# A nanobody against an Rha family regulator from Mannheimia granulomatis

The site on this Rha family transcriptional regulator posed a mixed chemical problem. Its helices presented aromatic and methionine side chains among charged and polar ones, beside a short loop with exposed backbone. A binder had to cover the greasy patches without leaving the polar groups unpaired.

Target sequence: MHTKLIQLIHIGKEQLGMDEETYRSLLRQQFGKSSSKELKENELRQLIATLQQKGAKIRLPQMRTTLTPLQRKLWAVWKSTADEATNNALNAYVVRMGIDMRWNQLNNQQATFVLETLKQWQRRLGDKYE

Starting nanobody: QVQLVETGGGLVQTGGSLRLSCKASGRTIIYLIMGWFRQAPGKERDFVAKINGYNGSTTYADSVKGRFTISRDNASNMVYLLMNNLKPEDTAVYYCAALELYVLEDLTPETAEYWGQGTQVTVSS

Structure prediction before any mutation:
Amino acid sequence: MHTKLIQLIHIGKEQLGMDEETYRSLLRQQFGKSSSKELKENELRQLIATLQQKGAKIRLPQMRTTLTPLQRKLWAVWKSTADEATNNALNAYVVRMGIDMRWNQLNNQQATFVLETLKQWQRRLGDKYE
Amino acid sequence: QVQLVETGGGLVQTGGSLRLSCKASGRTIIYLIMGWFRQAPGKERDFVAKINGYNGSTTYADSVKGRFTISRDNASNMVYLLMNNLKPEDTAVYYCAALELYVLEDLTPETAEYWGQGTQVTVSS
Repeated sequence: MHTKLIQLIHIGKEQLGMDEETYRSLLRQQFGKSSSKELKENELRQLIATLQQKGAKIRLPQMRTTLTPLQRKLWAVWKSTADEATNNALNAYVVRMGIDMRWNQLNNQQATFVLETLKQWQRRLGDKYE
Repeated sequence: QVQLVETGGGLVQTGGSLRLSCKASGRTIIYLIMGWFRQAPGKERDFVAKINGYNGSTTYADSVKGRFTISRDNASNMVYLLMNNLKPEDTAVYYCAALELYVLEDLTPETAEYWGQGTQVTVSS
């Protein structure tokens, strides 16, 4: 994510025609730092917002929330279970389970439930191909 | 191995009420779609009602909407069918059926993985 945000900042800088001196001055003025590589993720998002306000036509990627440990395990098991283990397919699977949410928004109880259904599916696949 | 056992069938007069129960064992019902089917003599099994064991969402056949209520009790691992305003045409053997939630199909007589042995409901005129 950090690298992606830095790439967006450079695209925005180019769109605005901002020269290096103006850019460095902005970084020092707004953050007290000399390079975007020194900025933390929240600071990079603030810088992107500043560039957007100045007219840059860049879009933040949909912010990937920090996944919980259970959500990370859910994704890993999903990838090892489904034939086409896409993000959209996992969201559809979650809806099929009776949860009208995106998989990366599941609380621990919901994520545990979905994970258990995938383990049951994996066990059935193992029985089928033994 | 999931096992289903129905109880609560019997003889009741037209307009009466009856509650069927289905006890599941071998799997907590939160991982199942469960439902009821019924079969009159010489006919195929017809869908009555189903419930998602996790979120409690229900679906009913048109012929029973407003008269029948499916419910579950996760603590006792039970599914119920409350049948009100019974009619002679409701006379049938009622079967509890289940399908694992991870199976990406609807619960039908053809997709159901687990069946009870059935309980007779007879509605007299």

All structures and binding outcomes here were computed, and none was checked by experiment. Residues are numbered sequentially along each chain, without an antibody numbering scheme.

In the starting model, I30 and Y31 of the nanobody's CDR1 lay against target F113, with Y31 extending over E116, T117 and Q120. In CDR2, Y54 met target I99 and F113, and N55 hydrogen bonded to the backbone of target G98. From CDR3, L101 rested on target M97, L104 on Y93 and R96, and Y102 on Y93, T117, Q120, W121 and R124. Binder E113 formed a salt bridge with target R124.

Each mutant was compared with the parent sequence, meaning the best design up to that point. Substitutions always refer to the binder.

## CDR1, CDR2 and the rim of the site

Our model suggested that R27I hindered recognition of the target, and it was dropped. R27 in CDR1 had only grazed target Q120. The mutant could not be placed reliably, so its contacts offered no explanation, although a flexible polar side chain may suit this edge better than a branched hydrophobic one.

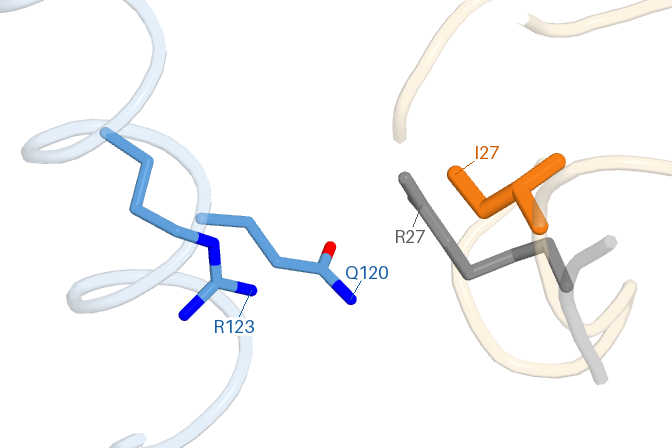
R27I near target Q120 and R123, with the old side chain in gray, the new one in orange and target residues in blue. In every panel, a dashed line is a polar contact in that particular model; the discussion ignores those that don't recur across predictions.

The Y54F/E105Y mutant was predicted to bind more weakly than the parent sequence. Y54 had leaned on target I99 and F113, while E105 in CDR3 had brushed R96. The pair removed a hydroxyl and a negative charge near that arginine, but the resulting pose was too uncertain to interpret, and neither substitution could be blamed individually. Both were discarded.

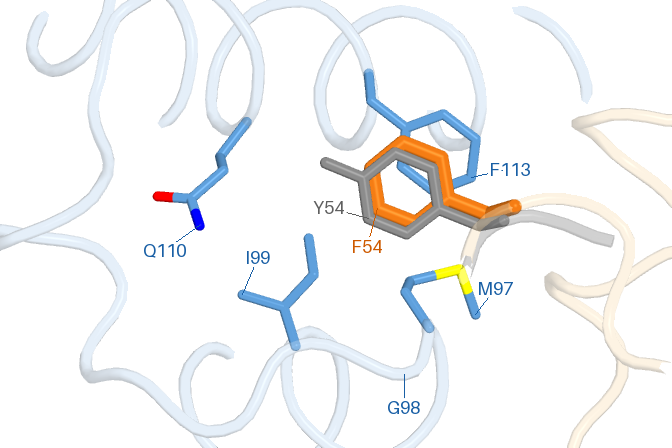
Y54F with target M97, G98, I99, Q110 and F113.

## The pocket-side loops and target R96

With D106P, binding was likely to be comparable, so the parent sequence stood. D106 in CDR3 made marginal contact with target R96, and proline made none that persisted. The acid appeared to contribute little despite the nearby positive charge.

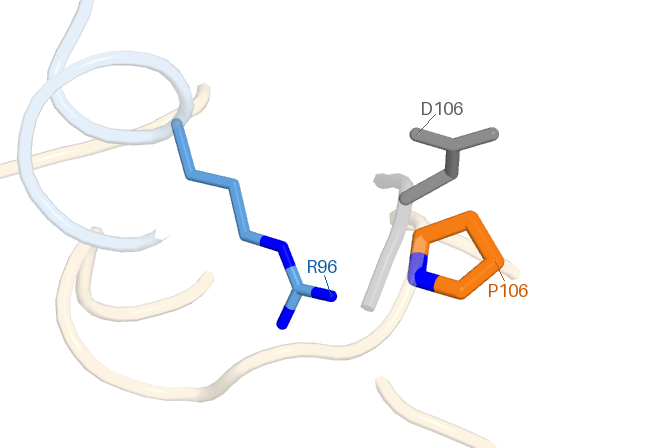
D106P beside target R96.

L104M made predicted binding stronger and entered the parent sequence. Leucine had sat against target Y93 and R96, and methionine kept both while also reaching A92. Its longer, unbranched side chain may have fitted the helix surface more closely. The backbone of binder L101 also gained a hydrogen bond to R96, while Y102 lost contact with target T117, suggesting a small resettling of CDR3.

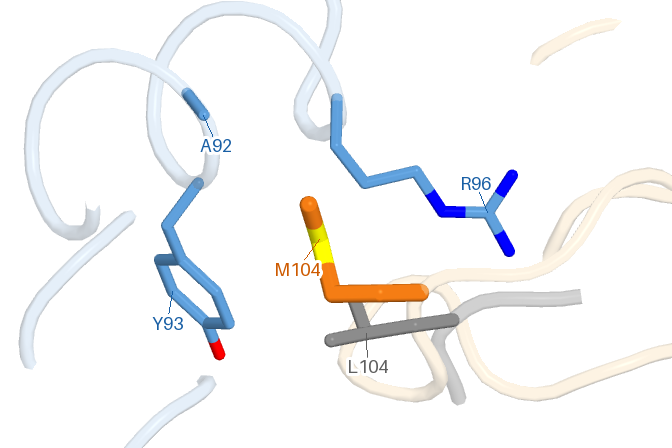
L104M against target A92, Y93 and R96.

The model suggested that N52H with T111S greatly enhanced recognition, and both were carried forward. N52 in CDR2 had only skimmed target R96, M97 and G98. Histidine hydrogen bonded to the backbone of R96 and G98 and rested against M97 and G98. An imidazole ring offers both polar atoms and a flat face, a plausible match for exposed backbone at a helix end. Position 111 had no lasting target contact as threonine or serine. That made H52 the likelier cause, though neither substitution was tested alone.

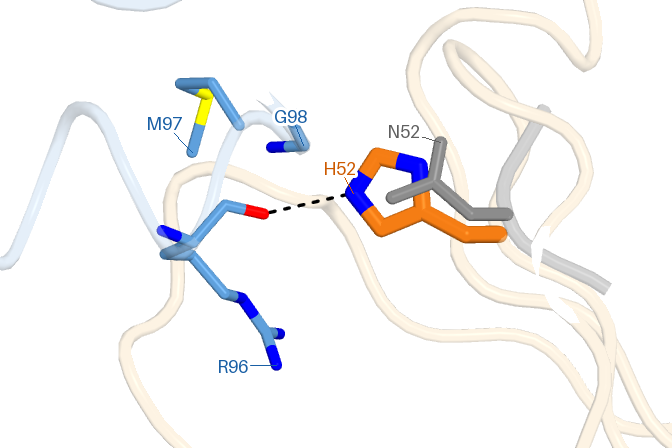
N52H with target R96, M97 and G98.

The D106E mutant was expected to bind on par with the parent sequence and was not kept. The longer acid still only brushed target R96. Binder H52 lost its hydrogen bond and packing with target G98 at no evident cost, so those particular contacts seemed dispensable here.

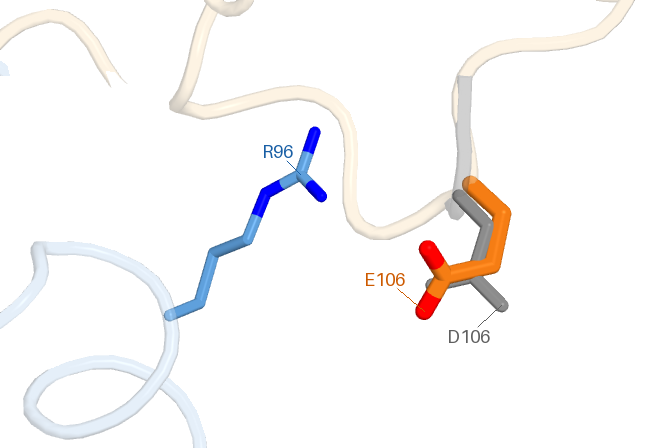
D106E beside target R96.

## CDR1 and the target helices

When L32F was made, modelled binding was comparable, and leucine was retained. Neither side chain at this CDR1 position engaged the target consistently, so the added ring had no apparent partner there.

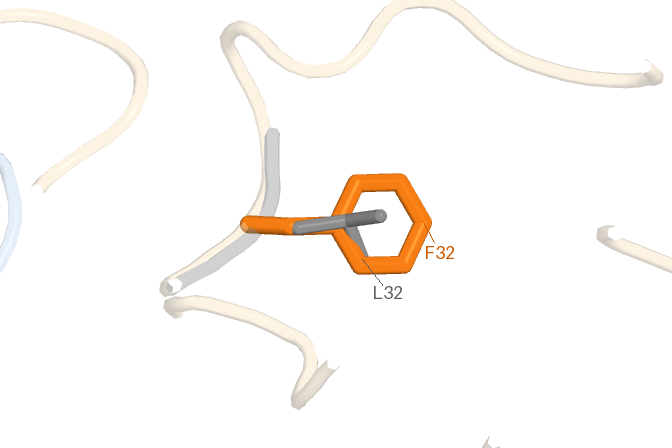
L32F, with no target residue close enough to be drawn.

I33T made computed binding weaker and was rejected. I33 had slight contact with target R96, which threonine did not maintain. H52 also lost its contacts with target G98, and the L101 backbone lost its hydrogen bond to R96. Isoleucine may have supported the neighboring loops in a way that the smaller, more polar threonine could not.

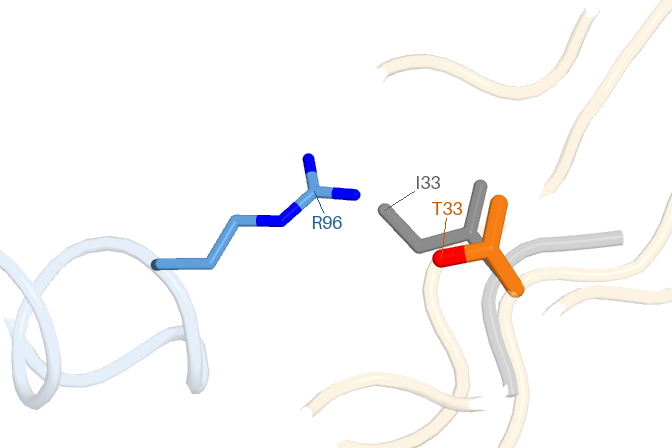
I33T near target R96.

Our model indicated that R27L with Y31T hindered recognition, and neither was kept. Y31 had spread across target F113, E116, T117 and Q120, whereas threonine reached only Q120, albeit with a hydrogen bond. L27 grazed Q120 and R124, and the salt bridge from binder E113 to target R124 disappeared. Lost aromatic coverage was a plausible cause, but a hydrophobic residue at 27 had already fared poorly alone, so either substitution could have contributed.

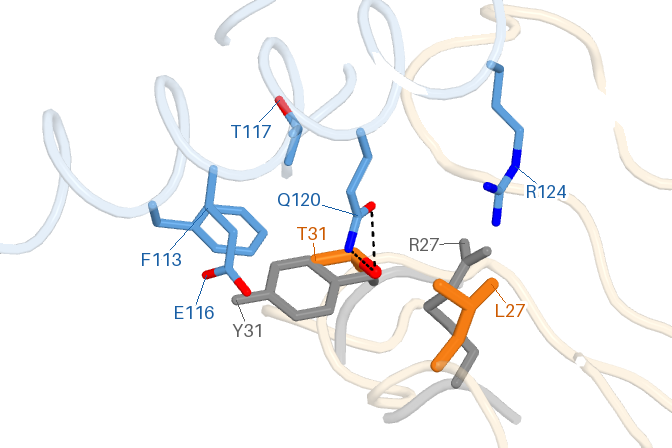
Y31T and R27L with target F113, E116, T117, Q120 and R124.

## CDR3, CDR2 and the target's R96 to G98 stretch

The L101S mutant was predicted to bind far more weakly than the parent sequence, so leucine stayed. L101 had covered target M97 and hydrogen bonded to R96 through its backbone. Serine scarcely reached M97, and that bond was gone. The E105 backbone bond to R96 and the H52 contacts with G98 also vanished, although Y102 regained target T117. Since serine has the same backbone groups, the leucine side chain probably both buried the methionine and held CDR3 in position.

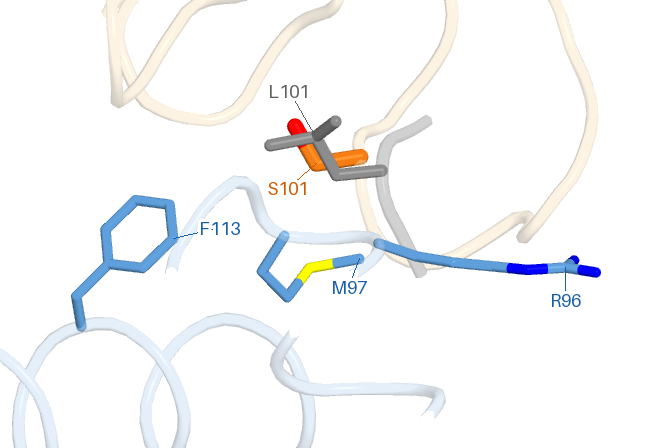
L101S with target R96, M97 and F113.

With N55V and V103E together, binding was likely to be poorer, and both were dropped. Valine at 55 stayed against target G98 but could not replace the asparagine's hydrogen bond. V103 had bonded to target R96 through its backbone, whereas glutamate lost this link and only grazed R124, forming no salt bridge. H52 again released G98. The cost could not be assigned to either substitution.

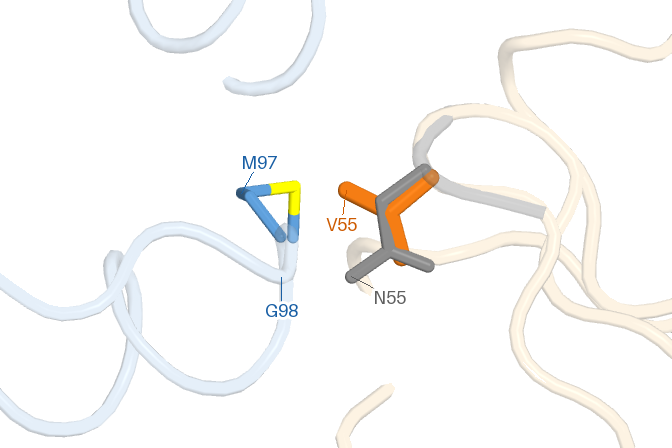
N55V beside target M97 and G98.

D106E with P109A made predicted binding no different, and the parent sequence was unchanged. E106 again just skirted target R96, and position 109 in CDR3 stayed clear of the target as proline or alanine. This stretch of the loop appeared permissive.

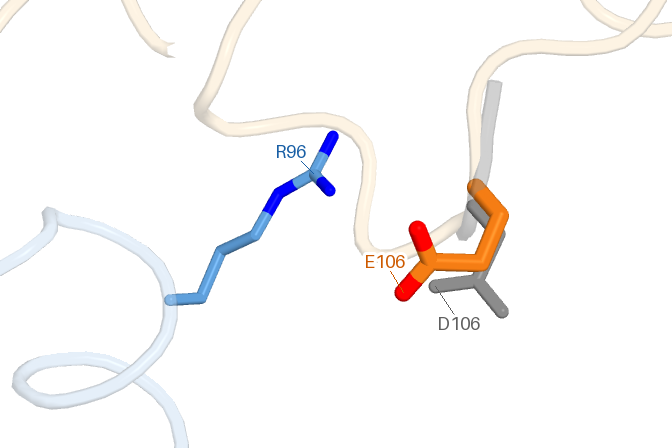
D106E near target R96.

## The helical face and its surroundings

The model suggested that Y31K severely hindered recognition, and it was discarded. Lysine formed a salt bridge with target E116 but gave up the tyrosine's packing across F113, E116, T117 and Q120. An exposed ion pair competes with water and probably could not repay the loss of a broad ring. This single substitution supported the idea that lost coverage had also hurt the Y31T-containing mutant.

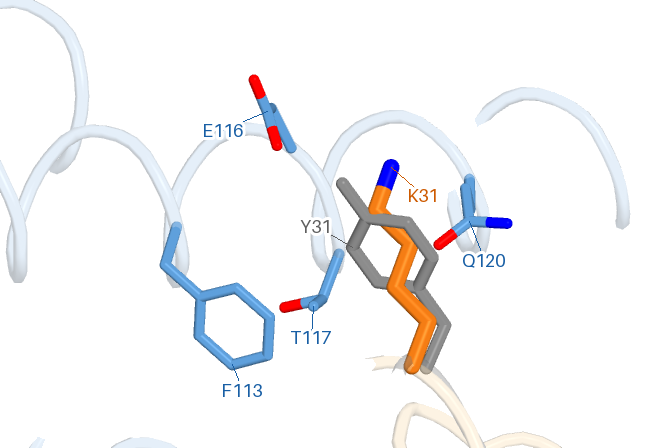
Y31K with target F113, E116, T117 and Q120.

The L99F mutant was expected to bind more weakly than the parent sequence and was not adopted. Both side chains at this CDR3 position touched target R96 only lightly. Binder R27 gained a hydrogen bond to target Q120, while H52 lost its packing against G98. These shifts did not clearly explain the result, though the larger ring may have crowded nearby loops.

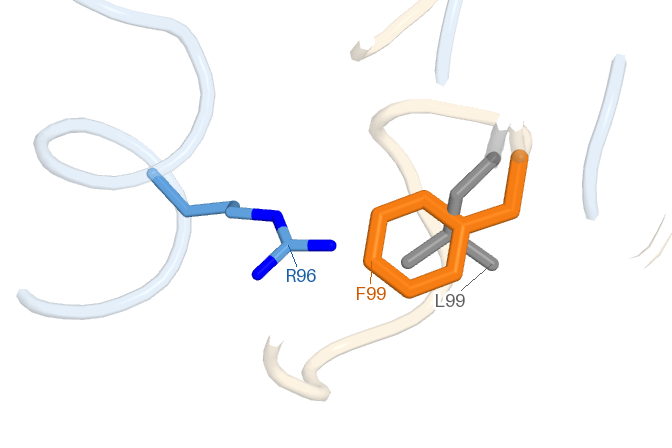
L99F near target R96.

When N55S was made, modelled binding was comparable, and asparagine remained. Serine lay against target G98 without the hydrogen bond, which therefore seemed unnecessary. By inference, the earlier N55V/V103E penalty came from V103E or from valine's branched, nonpolar shape, rather than simply from losing that bond.

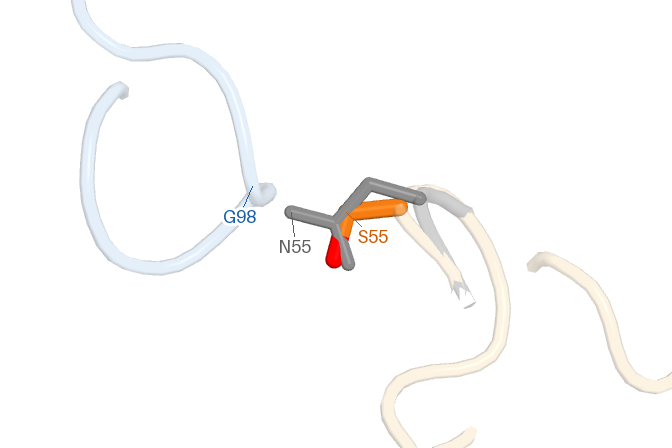
N55S beside target G98.

Y102G made computed binding far weaker and was rejected. The CDR3 tyrosine had nestled among target Y93, Q120, W121 and R124 and hydrogen bonded to R124. Glycine left only faint contact with Y93, T117 and W121. CDR1 loosened too, as I30 lost target F113 and Y31 lost T117 and Q120. The ring probably anchored the nanobody between the helices, and glycine's flexibility may have compounded its removal.

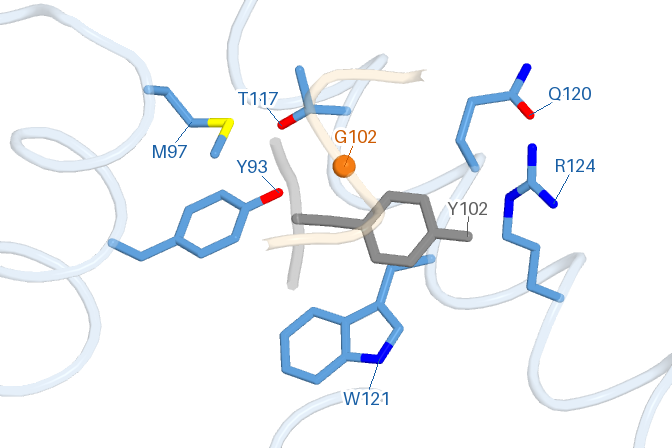
Y102G with target Y93, M97, T117, Q120, W121 and R124.

Our model suggested that T28P with P109A did not affect recognition, and they were not kept. Neither position, in CDR1 and CDR3 respectively, held a target contact before or after. Binder R27 picked up a hydrogen bond to target Q120 without noticeable benefit.

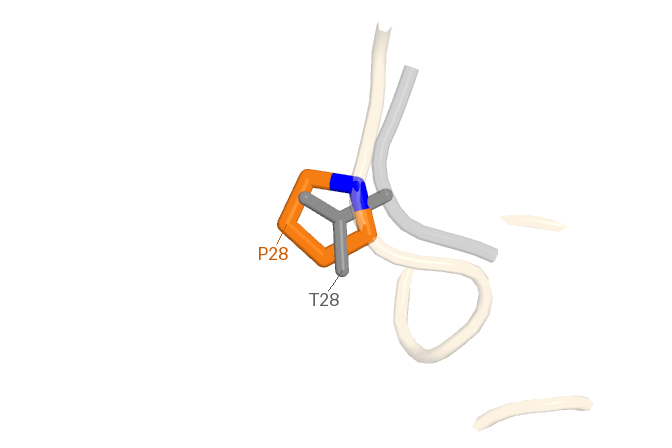
T28P, with no target residue near enough to be shown.

## The complex as a whole

The best design carried N52H, L104M and T111S. It was predicted to bind far better than the starting nanobody, with moderate confidence in the modelled interface. M104 lay on target Y93 and R96 in this model, although its earlier contact with A92 was not evident.

Best sequence: QVQLVETGGGLVQTGGSLRLSCKASGRTIIYLIMGWFRQAPGKERDFVAKIHGYNGSTTYADSVKGRFTISRDNASNMVYLLMNNLKPEDTAVYYCAALELYVMEDLTPESAEYWGQGTQVTVSS

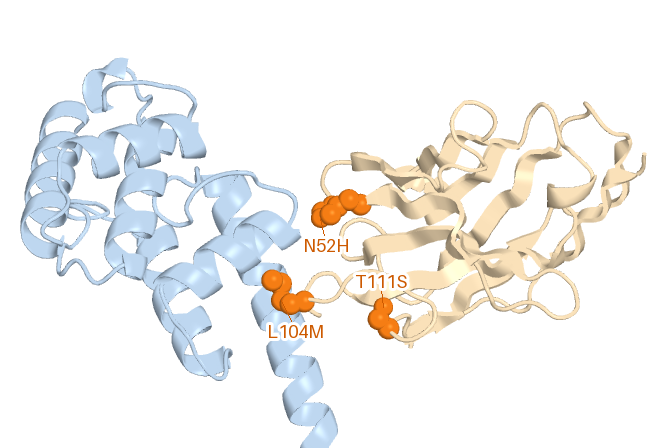
The whole final complex, with the target in pale blue, the binder in pale orange and the side chains that differ from the start as orange spheres.

## What the target wants

The predictions favored broad aromatic side chains at binder positions 31 and 102, with one tyrosine covering the target's F113 to Q120 face and the other lodged among Y93, W121 and R124. They also favored leucine at 101 over target M97 and methionine at 104 against Y93 and R96. Histidine at 52, introduced together with S111, appeared well suited to the target backbone at R96 and G98. The backbone of binder residues 101, 103 and 105 hydrogen bonded to target R96, so the shape of CDR3 looked worth preserving. Binder I30, Y54 and the E113 salt bridge completed the interface, though none was varied alone.

The predictions argued against shrinking Y102 or L101, trading the Y31 ring for a salt bridge, or making R27 hydrophobic. They also favored leaving I33 and L99 in place despite their slight target contact. Positions 28, 32, 106 and 109 tolerated the substitutions tried, as did 55 with serine, but none of these offered a predicted gain.